Sequence variants of a minibinder against RNA polymerase subunit Rpo8

The starting design is a 94-residue helical minibinder that rests its first and third helices on the strands and adjoining loops of its target, DNA-directed RNA polymerase subunit Rpo8 from Sulfolobaceae. All structures and binding outcomes described here are computed predictions, and none has been measured.

Target sequence: MMQGTCKISSIEKGALKNLYVVKMDCDNDLKIEFDITKELSIFSKDEEVTFIISREKPEYSEKDFCAHGYLFLERQQEDGSFIDEISLYGLIVKILSKNGLINSKLFKMMDHVYYCVKKKA

Starting design: SNKEKVKRELEKILEEEVDEIEDIVDKQAKKAIAKGDEKAIKKLLKKAKKEVKKELKKKLKKRGVDSKGADDVIDFFVDVVVLAFFREFIRENW

The two are predicted to dock like this:
């Protein structure tokens, strides 16, 4: 399980209908970007949220964004950082991190994972 | 089982040769952007899936893994990977 606190830096309308891109700056220099549909009304710019990435289904409320899918890609960048990608059946989560989700051995290629972004209580 | 062997080898292909798979998908996604309508997008997504499946079977054979009887495992990998790359390319380039 991987989790942390983030601040939403932007919410931008995507190229396709009903898709928005949420970008977040998180603890430990993590940056997360993810696609969202009908849940746009639940997040705002500058909002503090908690993210969870877990092989096991976490607890969540109706006001949280939760989905599941597969960790299908990890690439190392020239500066040594990593970009991991989770496929949520057509929606994408991109995670920029120092150590990488697979490189750090927290997860394996094609692990089934839950991705949740939880509202602050 | 042969399905487990196919699964493990597909995971290795994703780690070692993913750029070639992405290139196949990007070519079809580029055509979808040029056409610009949902019907063309769906058709080209299906075409990308067929081409990637063919390439994965070819790569499995080169690695000494028989794909006979494992089409459901291969289809699963194709669906996850191709849809992700196709949507990502469109998101980035529309």
């Amino acid at each position: 399980m991987m989790q942390g606190t983030c601040k939403i830096s932007s919410i931008e309308k995507g190229a396709l209908k009903n898709l928005y891109v949420v970008k977040m700056d998180c603890d430990n220099d993590l940056k997360i970007e993810f696609d969202i549909t009908k849940e746009l009304s639940i997040f705002s710019k500058d909002e503090e949220v908690t993210f969870i990435i877990s092989r096991e289904k976490p607890e969540y409320s109706e006001k949280d964004f939760c989905a599941h899918g597969y960790l299908f890609l990890e690439r190392q960048q020239e500066d040594g950082s990593f970009i991991d990608e989770i496929s949520l059946y057509g929606l994408i989560v991109k995670i920029l991190s120092k150590n990488g989700l697979i490189n750090s051995k927290l997860f394996k290629m094609m692990d089934h994972v839950y991705y949740c972004v939880k509202k602050k209580a | 089982s042969n399905k487990e062997k196919v699964k493990r080898e597909l995971e290795k292909i994703l780690e070692e040769e993913v750029d070639e798979i992405e290139d196949i998908v990007d070519k079809q996604a580029k055509k979808a952007i040029a056409k610009g309508d949902e019907k063309a997008i769906k058709k080209l997504l299906k075409k990308a899936k067929k081409e990637v499946k063919k390439e994965l079977k070819k790569k499995l054979k080169k690695r000494g893994v028989d794909s006979k009887g494992a089409d459901d495992v291969i289809d699963f990998f194709v669906d996850v990977v191709v849809l992700a790359f196709f949507r990502e390319f469109i998101r980035e380039n529309w």

Binder residues L14 and V18 in helix 1, with F76, F77, V80, A84 and F85 in helix 3, cover a hydrophobic patch formed by target Y70, F72, L73, M109 and M110. Beside it, binder D19 and E22 form salt bridges with target R75. The binder's C-terminal end reaches target D35, K94 and the loop carrying A15 and L16. Each variant is made from, and compared with, the best design so far, called the parent. Edits always refer to the binder.

(1) L14V is predicted to impair binding severely. In helix 1, the leucine lies against target M109 and M110, whereas the shorter valine only grazes M109 and F72. The position probably needs leucine's reach to fill the space beside the methionines.

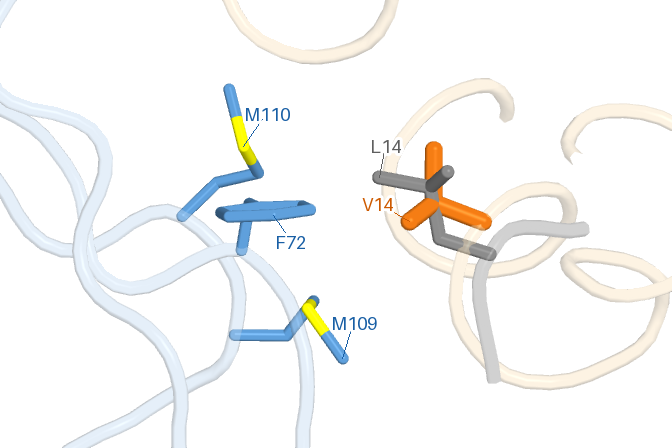
L14V beside target F72, M109 and M110, with the old side chain in gray, the new one in orange and target residues in blue. Each close-up shows one of several predicted models, with close polar atoms joined by dashes; the discussion ignores those that don't recur across predictions.

(2) With E11Y and E15N together, the design is far less likely to bind, by the model. The parent's helix 1 glutamates rest on target M110 and M109, respectively. The variant cannot be placed reliably on the target, so its contacts are unknown and neither edit can be singled out.

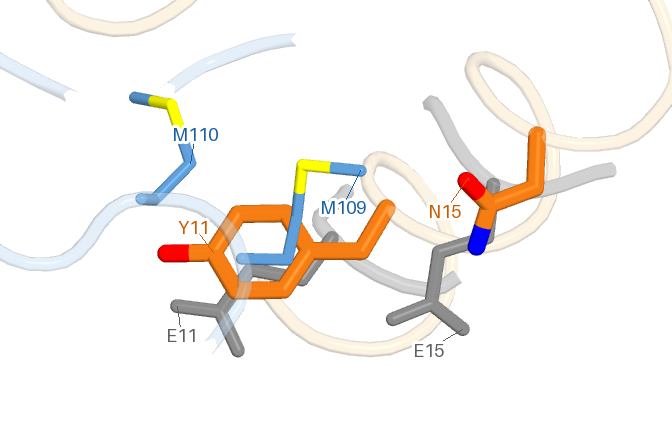
E11Y and E15N with target M109 and M110.

(3) R87T leaves predicted binding about the same, and the parent is kept. The arginine in helix 3 lies against target L16 and G90. Threonine only brushes G90, and binder E11 loses contact with target M110, so these contacts appear to contribute little in this parent.

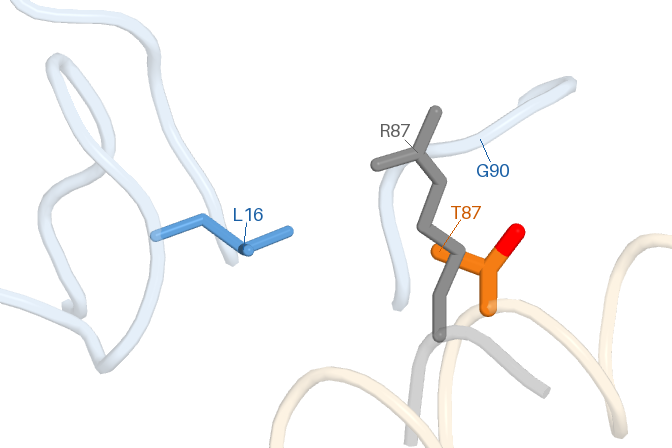
R87T with target L16 and G90.

(4) E22F makes binding much less likely, by the model. The edit removes a helix 1 salt bridge to target R75, and no dependable bound arrangement emerges. A phenyl ring presumably cannot substitute for a negative charge facing this arginine.

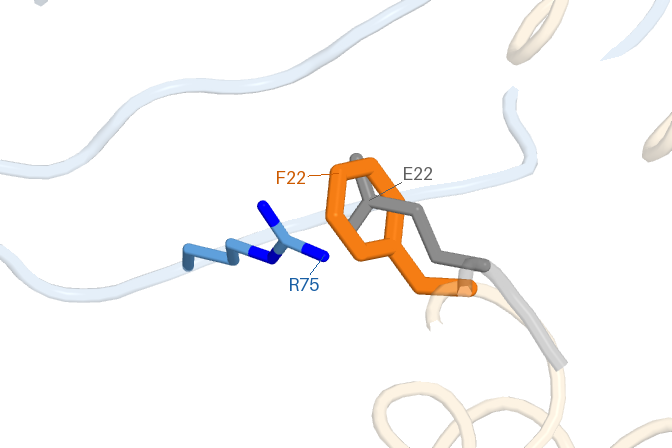
E22F next to target R75.

(5) L14I is predicted to impair binding. Isoleucine keeps the contact with target M109 but loses M110, although binder V80 gains a contact with target F72. Since isoleucine and leucine are the same size, shape seems to matter: branching next to the backbone, as in valine, may fit poorly here.

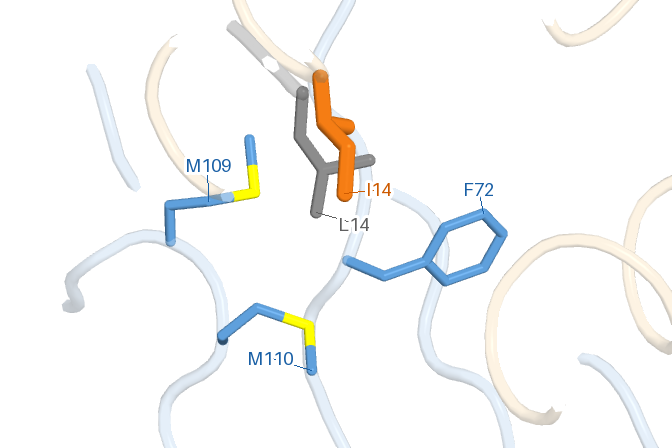
L14I with target F72, M109 and M110.

(6) For L14R, the predicted loss of binding is large. Where leucine sits against target M109 and M110, arginine would bring a charge into nonpolar surroundings. That cost may be why the model finds no reliable placement for this variant.

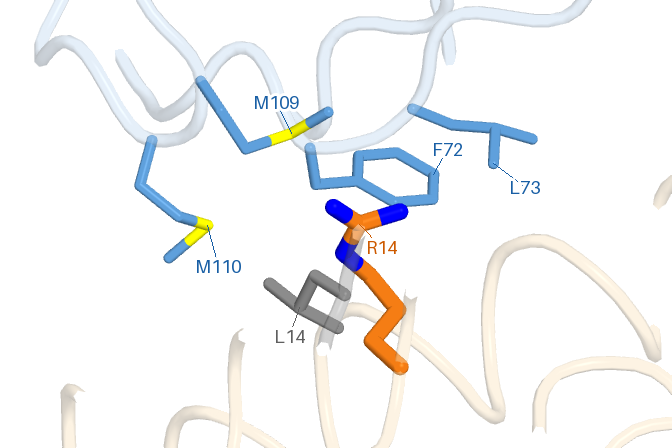
L14R among target F72, L73, M109 and M110.

(7) E88Y is predicted to impair binding greatly. This helix 3 glutamate forms a salt bridge with target K94 but also lies near the like charge of target E85. With tyrosine, the binder's position becomes uncertain. Losing the bridge or accommodating the ring may cost more than removing the repulsion gains.

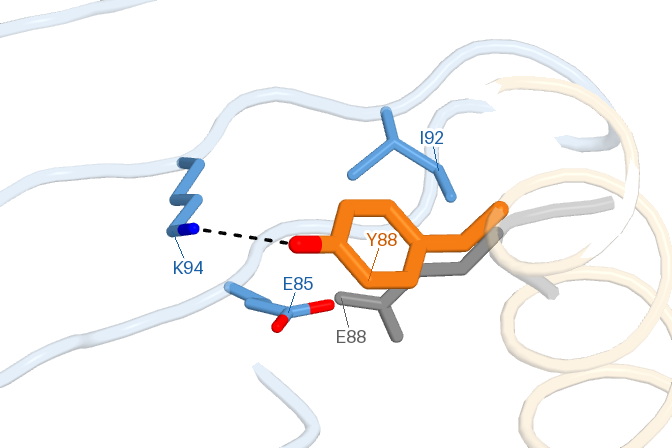
E88Y with target E85, I92 and K94.

(8) R91E with E92D is predicted to improve binding, and this variant becomes the parent. Near the end of helix 3, R91 touches target V21 and pairs with E33 and D35, but sits close to the positive K94. E91 instead lies against target G14, A15 and L19 and hydrogen-bonds to the backbone of A15 and L16, a good setting for a carboxylate. Binder R87 takes over the salt bridge to target D35 and also meets I92, while the shorter binder D92 loses the bridge to target K94. The new loop contacts plausibly drive the gain, though the edits are not tested separately.

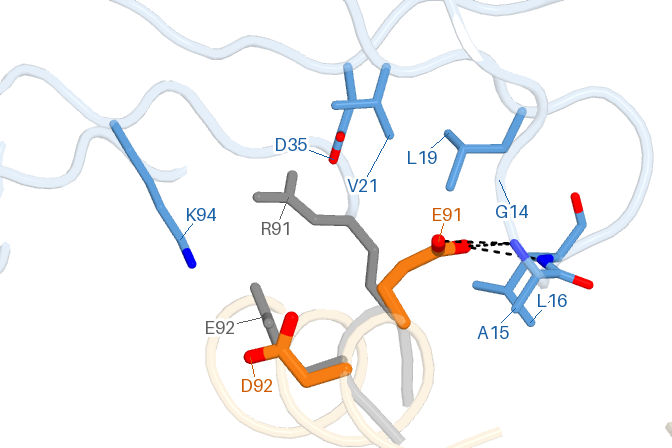
R91E and E92D with target G14, A15, L16, L19, V21, D35 and K94.

(9) Combining V80E and E91V makes the design far less likely to bind, by the model. In helix 3, V80 contacts target Y70, F72 and M110, and has a backbone hydrogen bond to S87. Glutamate keeps only Y70 of these and adds Y89. V91 retains target L19 but cannot make the loop hydrogen bonds. Both a charge on the hydrophobic patch and a looser hold on the loop could contribute, despite a new salt bridge from binder D92 to target K94.

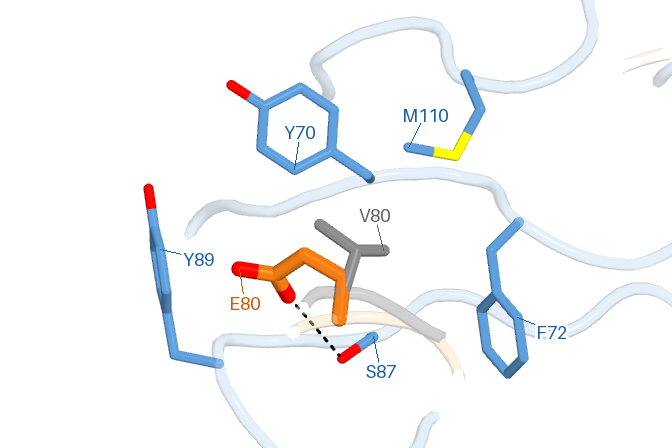
V80E with target Y70, F72, S87, Y89 and M110.

(10) F76S paired with E91V is predicted to impair binding sharply. The helix 3 phenylalanine covers target Y70 and M110, whereas serine makes no lasting contact. V91 gives up the loop hydrogen bonds and only skims target A15 and L19. Helix 1 also loses contacts with target M109 and L73, suggesting a wider loosening that cannot be assigned to either edit alone.

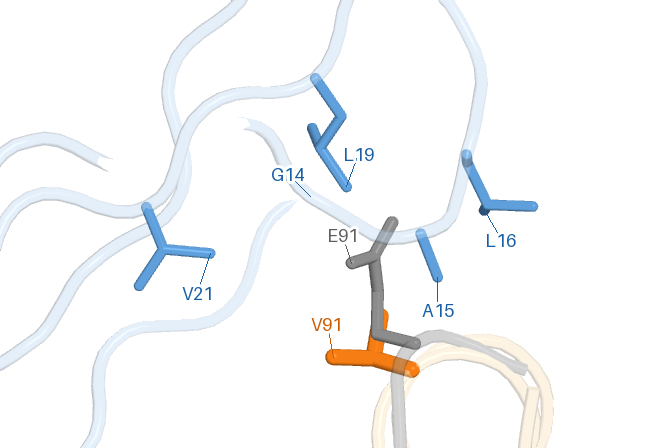
E91V with target G14, A15, L16, L19 and V21.

(11) The variant carrying L14P and D92T is much less likely to bind, by the model, and has no well-defined position on the target. Proline removes the leucine that meets target M109 and M110 and may distort helix 1. Because binder D92 hardly reaches target K94, L14P is the likelier cause, although it is not isolated.

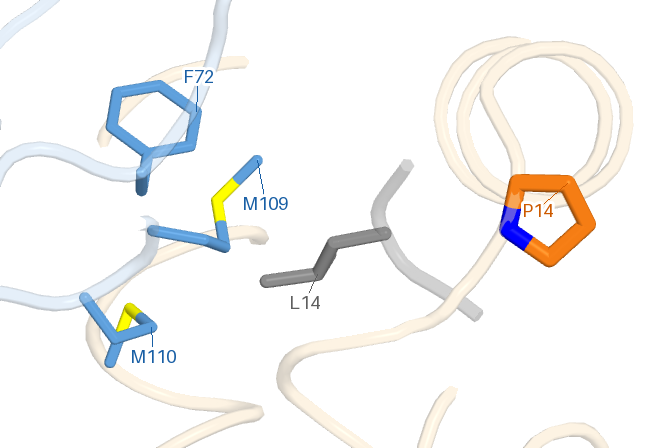
L14P near target F72, M109 and M110, with the variant superimposed on the parent's pose.

(12) F77I and E88Q together make little difference to predicted binding and are not carried forward. Isoleucine in helix 3 keeps only a trace of the phenylalanine's contact with target M110. Q88 trades the salt bridge with target K94 for a hydrogen bond to target E85, removing the like-charge pairing. This may offset the losses, which include binder R87's contacts with target D35 and I92.

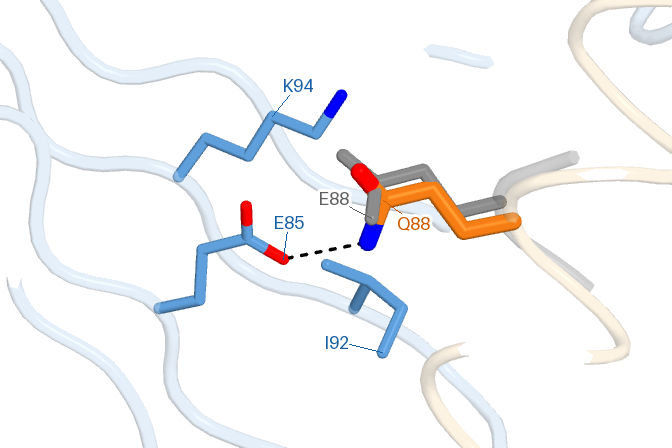
E88Q with target E85, I92 and K94.

(13) L83P makes the design more likely to bind, by the model, and is carried forward. The leucine in helix 3 only brushes target Y89 and G90, and proline brushes G90 alone. Binder V81 gains a contact with target F72, while binder E91 loses its hydrogen bond to target L16. Proline usually disrupts helices and might adjust this one usefully, but the contacts do not clearly explain the gain.

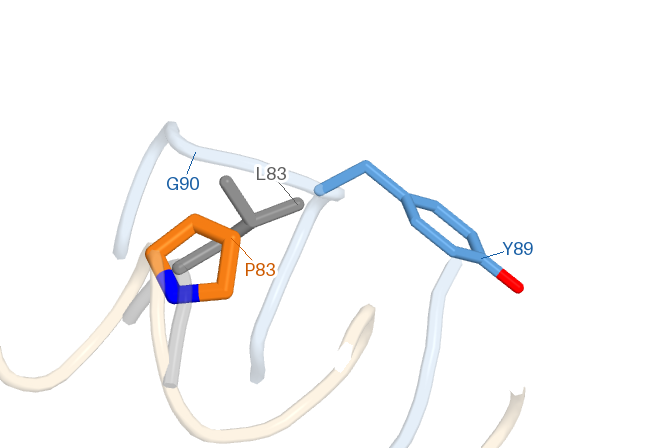
L83P beside target Y89 and G90.

(14) D19E with F77Y is predicted to impair binding. Although glutamate keeps the charge of D19, it loses the salt bridge to target R75 and finds no stable partner. Y77 still lies on target M110 but brings a hydroxyl to a nonpolar area. Either change could be responsible.

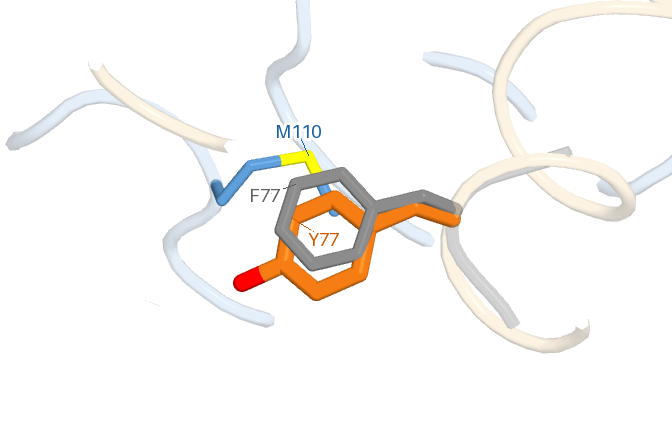
F77Y next to target M110.

(15) D92E with W94Y is predicted to improve binding, and both edits pass into the parent. Returning to the longer glutamate restores the salt bridge with target K94, which aspartate scarcely reaches. The binder's terminal tyrosine rests on target A15, as tryptophan does, and binder E91 regains its hydrogen bond to target L16. The restored bridge is a reasonable explanation, but the smaller ring may also help.

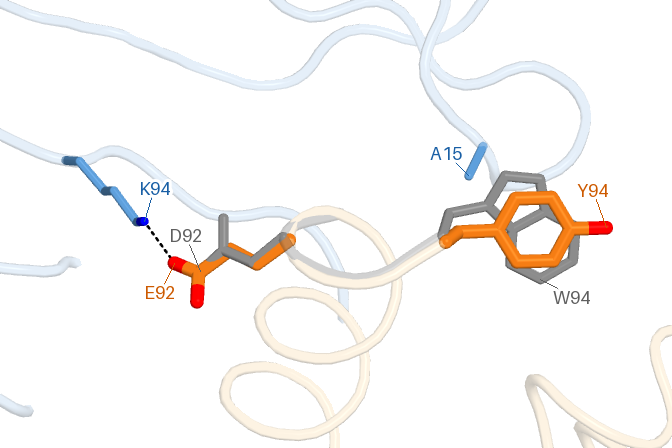
W94Y and D92E with target A15 and K94.

(16) D79F leaves the design less likely to bind, by the model. The helix 3 aspartate makes only glancing contact with target Y89, whereas phenylalanine settles against it. Binder A84 gains target I92, but binder V80 loses target Y89 and binder E91 loses target L19. The added ring may therefore displace existing packing more than it extends it.

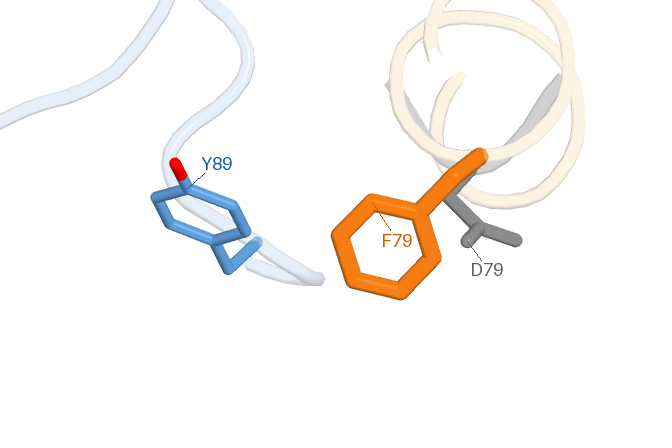
D79F next to target Y89.

(17) Together, F76M and F85I are predicted to impair binding severely. Methionine preserves the contacts with target Y70 and M110. Further along helix 3, isoleucine loses target L73 and only grazes F72, both of which the parent's ring covers. Binder E91 also loses part of its hold on the target. The contacts point toward F85I, though a cost from F76M is not excluded.

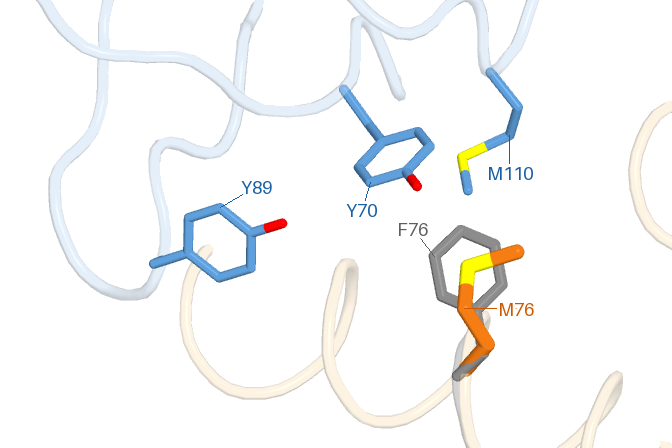
F76M with target Y70, Y89 and M110.

(18) With P83Q, binding is far less likely, by the model. Neither residue makes more than slight contact near target Y89. Elsewhere, despite some new contacts, binder V80 loses target Y89 and its backbone hydrogen bond to target S87, and binder V81 leaves target F72. This supports the inference that proline acts through the seating of its neighbors.

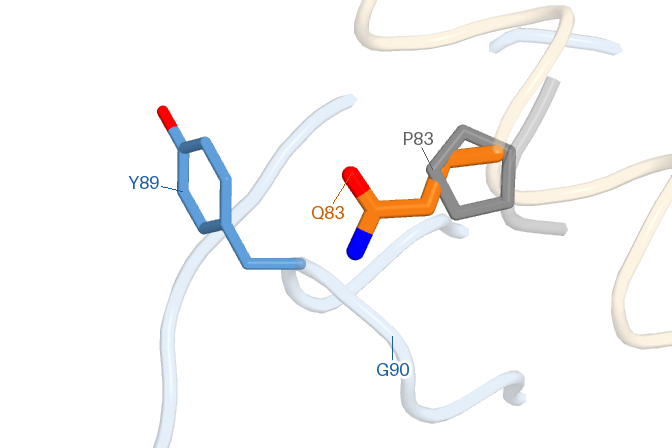
P83Q beside target Y89 and G90.

(19) V18W combined with V80R is predicted to impair binding heavily. Tryptophan keeps the contact with target L73 and extends to R75, which now pairs with binder E88 instead of D19. R80 retains target Y70 and the bond to S87 but loses F72, Y89 and M110. Crowding near target R75 and a charge on the hydrophobic patch are both plausible causes.

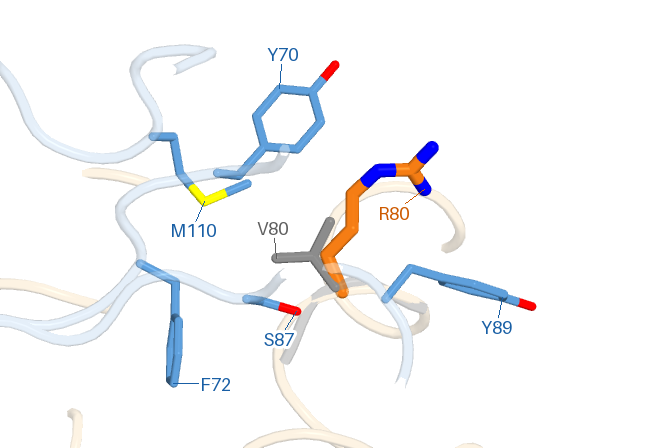
V80R with target Y70, F72, S87, Y89 and M110.

The best design overall is variant 15, which is far more likely to bind than the starting design, by the model, and has a confidently predicted interface. It differs from the start by L83P, R91E and W94Y, with position 92 back at its original glutamate.

Final design: SNKEKVKRELEKILEEEVDEIEDIVDKQAKKAIAKGDEKAIKKLLKKAKKEVKKELKKKLKKRGVDSKGADDVIDFFVDVVVPAFFREFIEENY

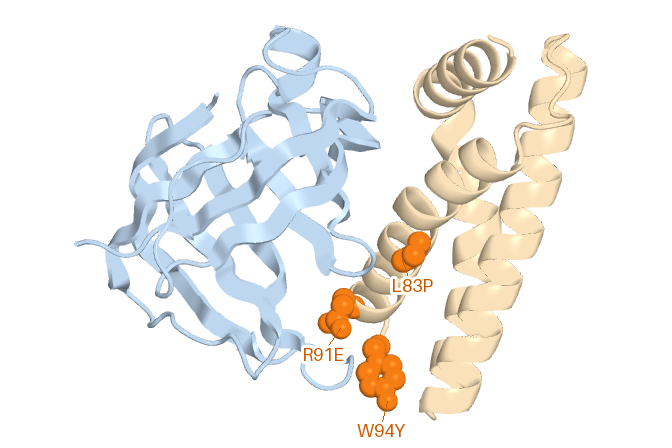
The final complex, with the target in pale blue, the binder in pale orange and side chains that differ from the start as orange spheres.

The predictions favor a binder that covers the target patch of Y70, F72, L73, M109 and M110 with closely fitting nonpolar side chains. Leucine at binder position 14 is the clearest case, since valine, isoleucine and arginine all fare worse. Binder F76, V80 and F85 also appear to carry this interface, though the evidence comes from paired edits. Proline is preferred to leucine or glutamine at binder position 83, apparently for its effect on nearby packing.

Around the patch, the predictions favor acidic binder residues: D19 and E22 facing target R75, E88 and E92 facing target K94, and E91 against the backbone of target A15 and L16. Glutamine at binder position 88 is tolerated alongside F77I. Changes to avoid, by the model, are shrinking the main nonpolar side chains, placing charges on the patch, replacing binder E22 or E88 with an aromatic ring, and adding a ring at binder position 79.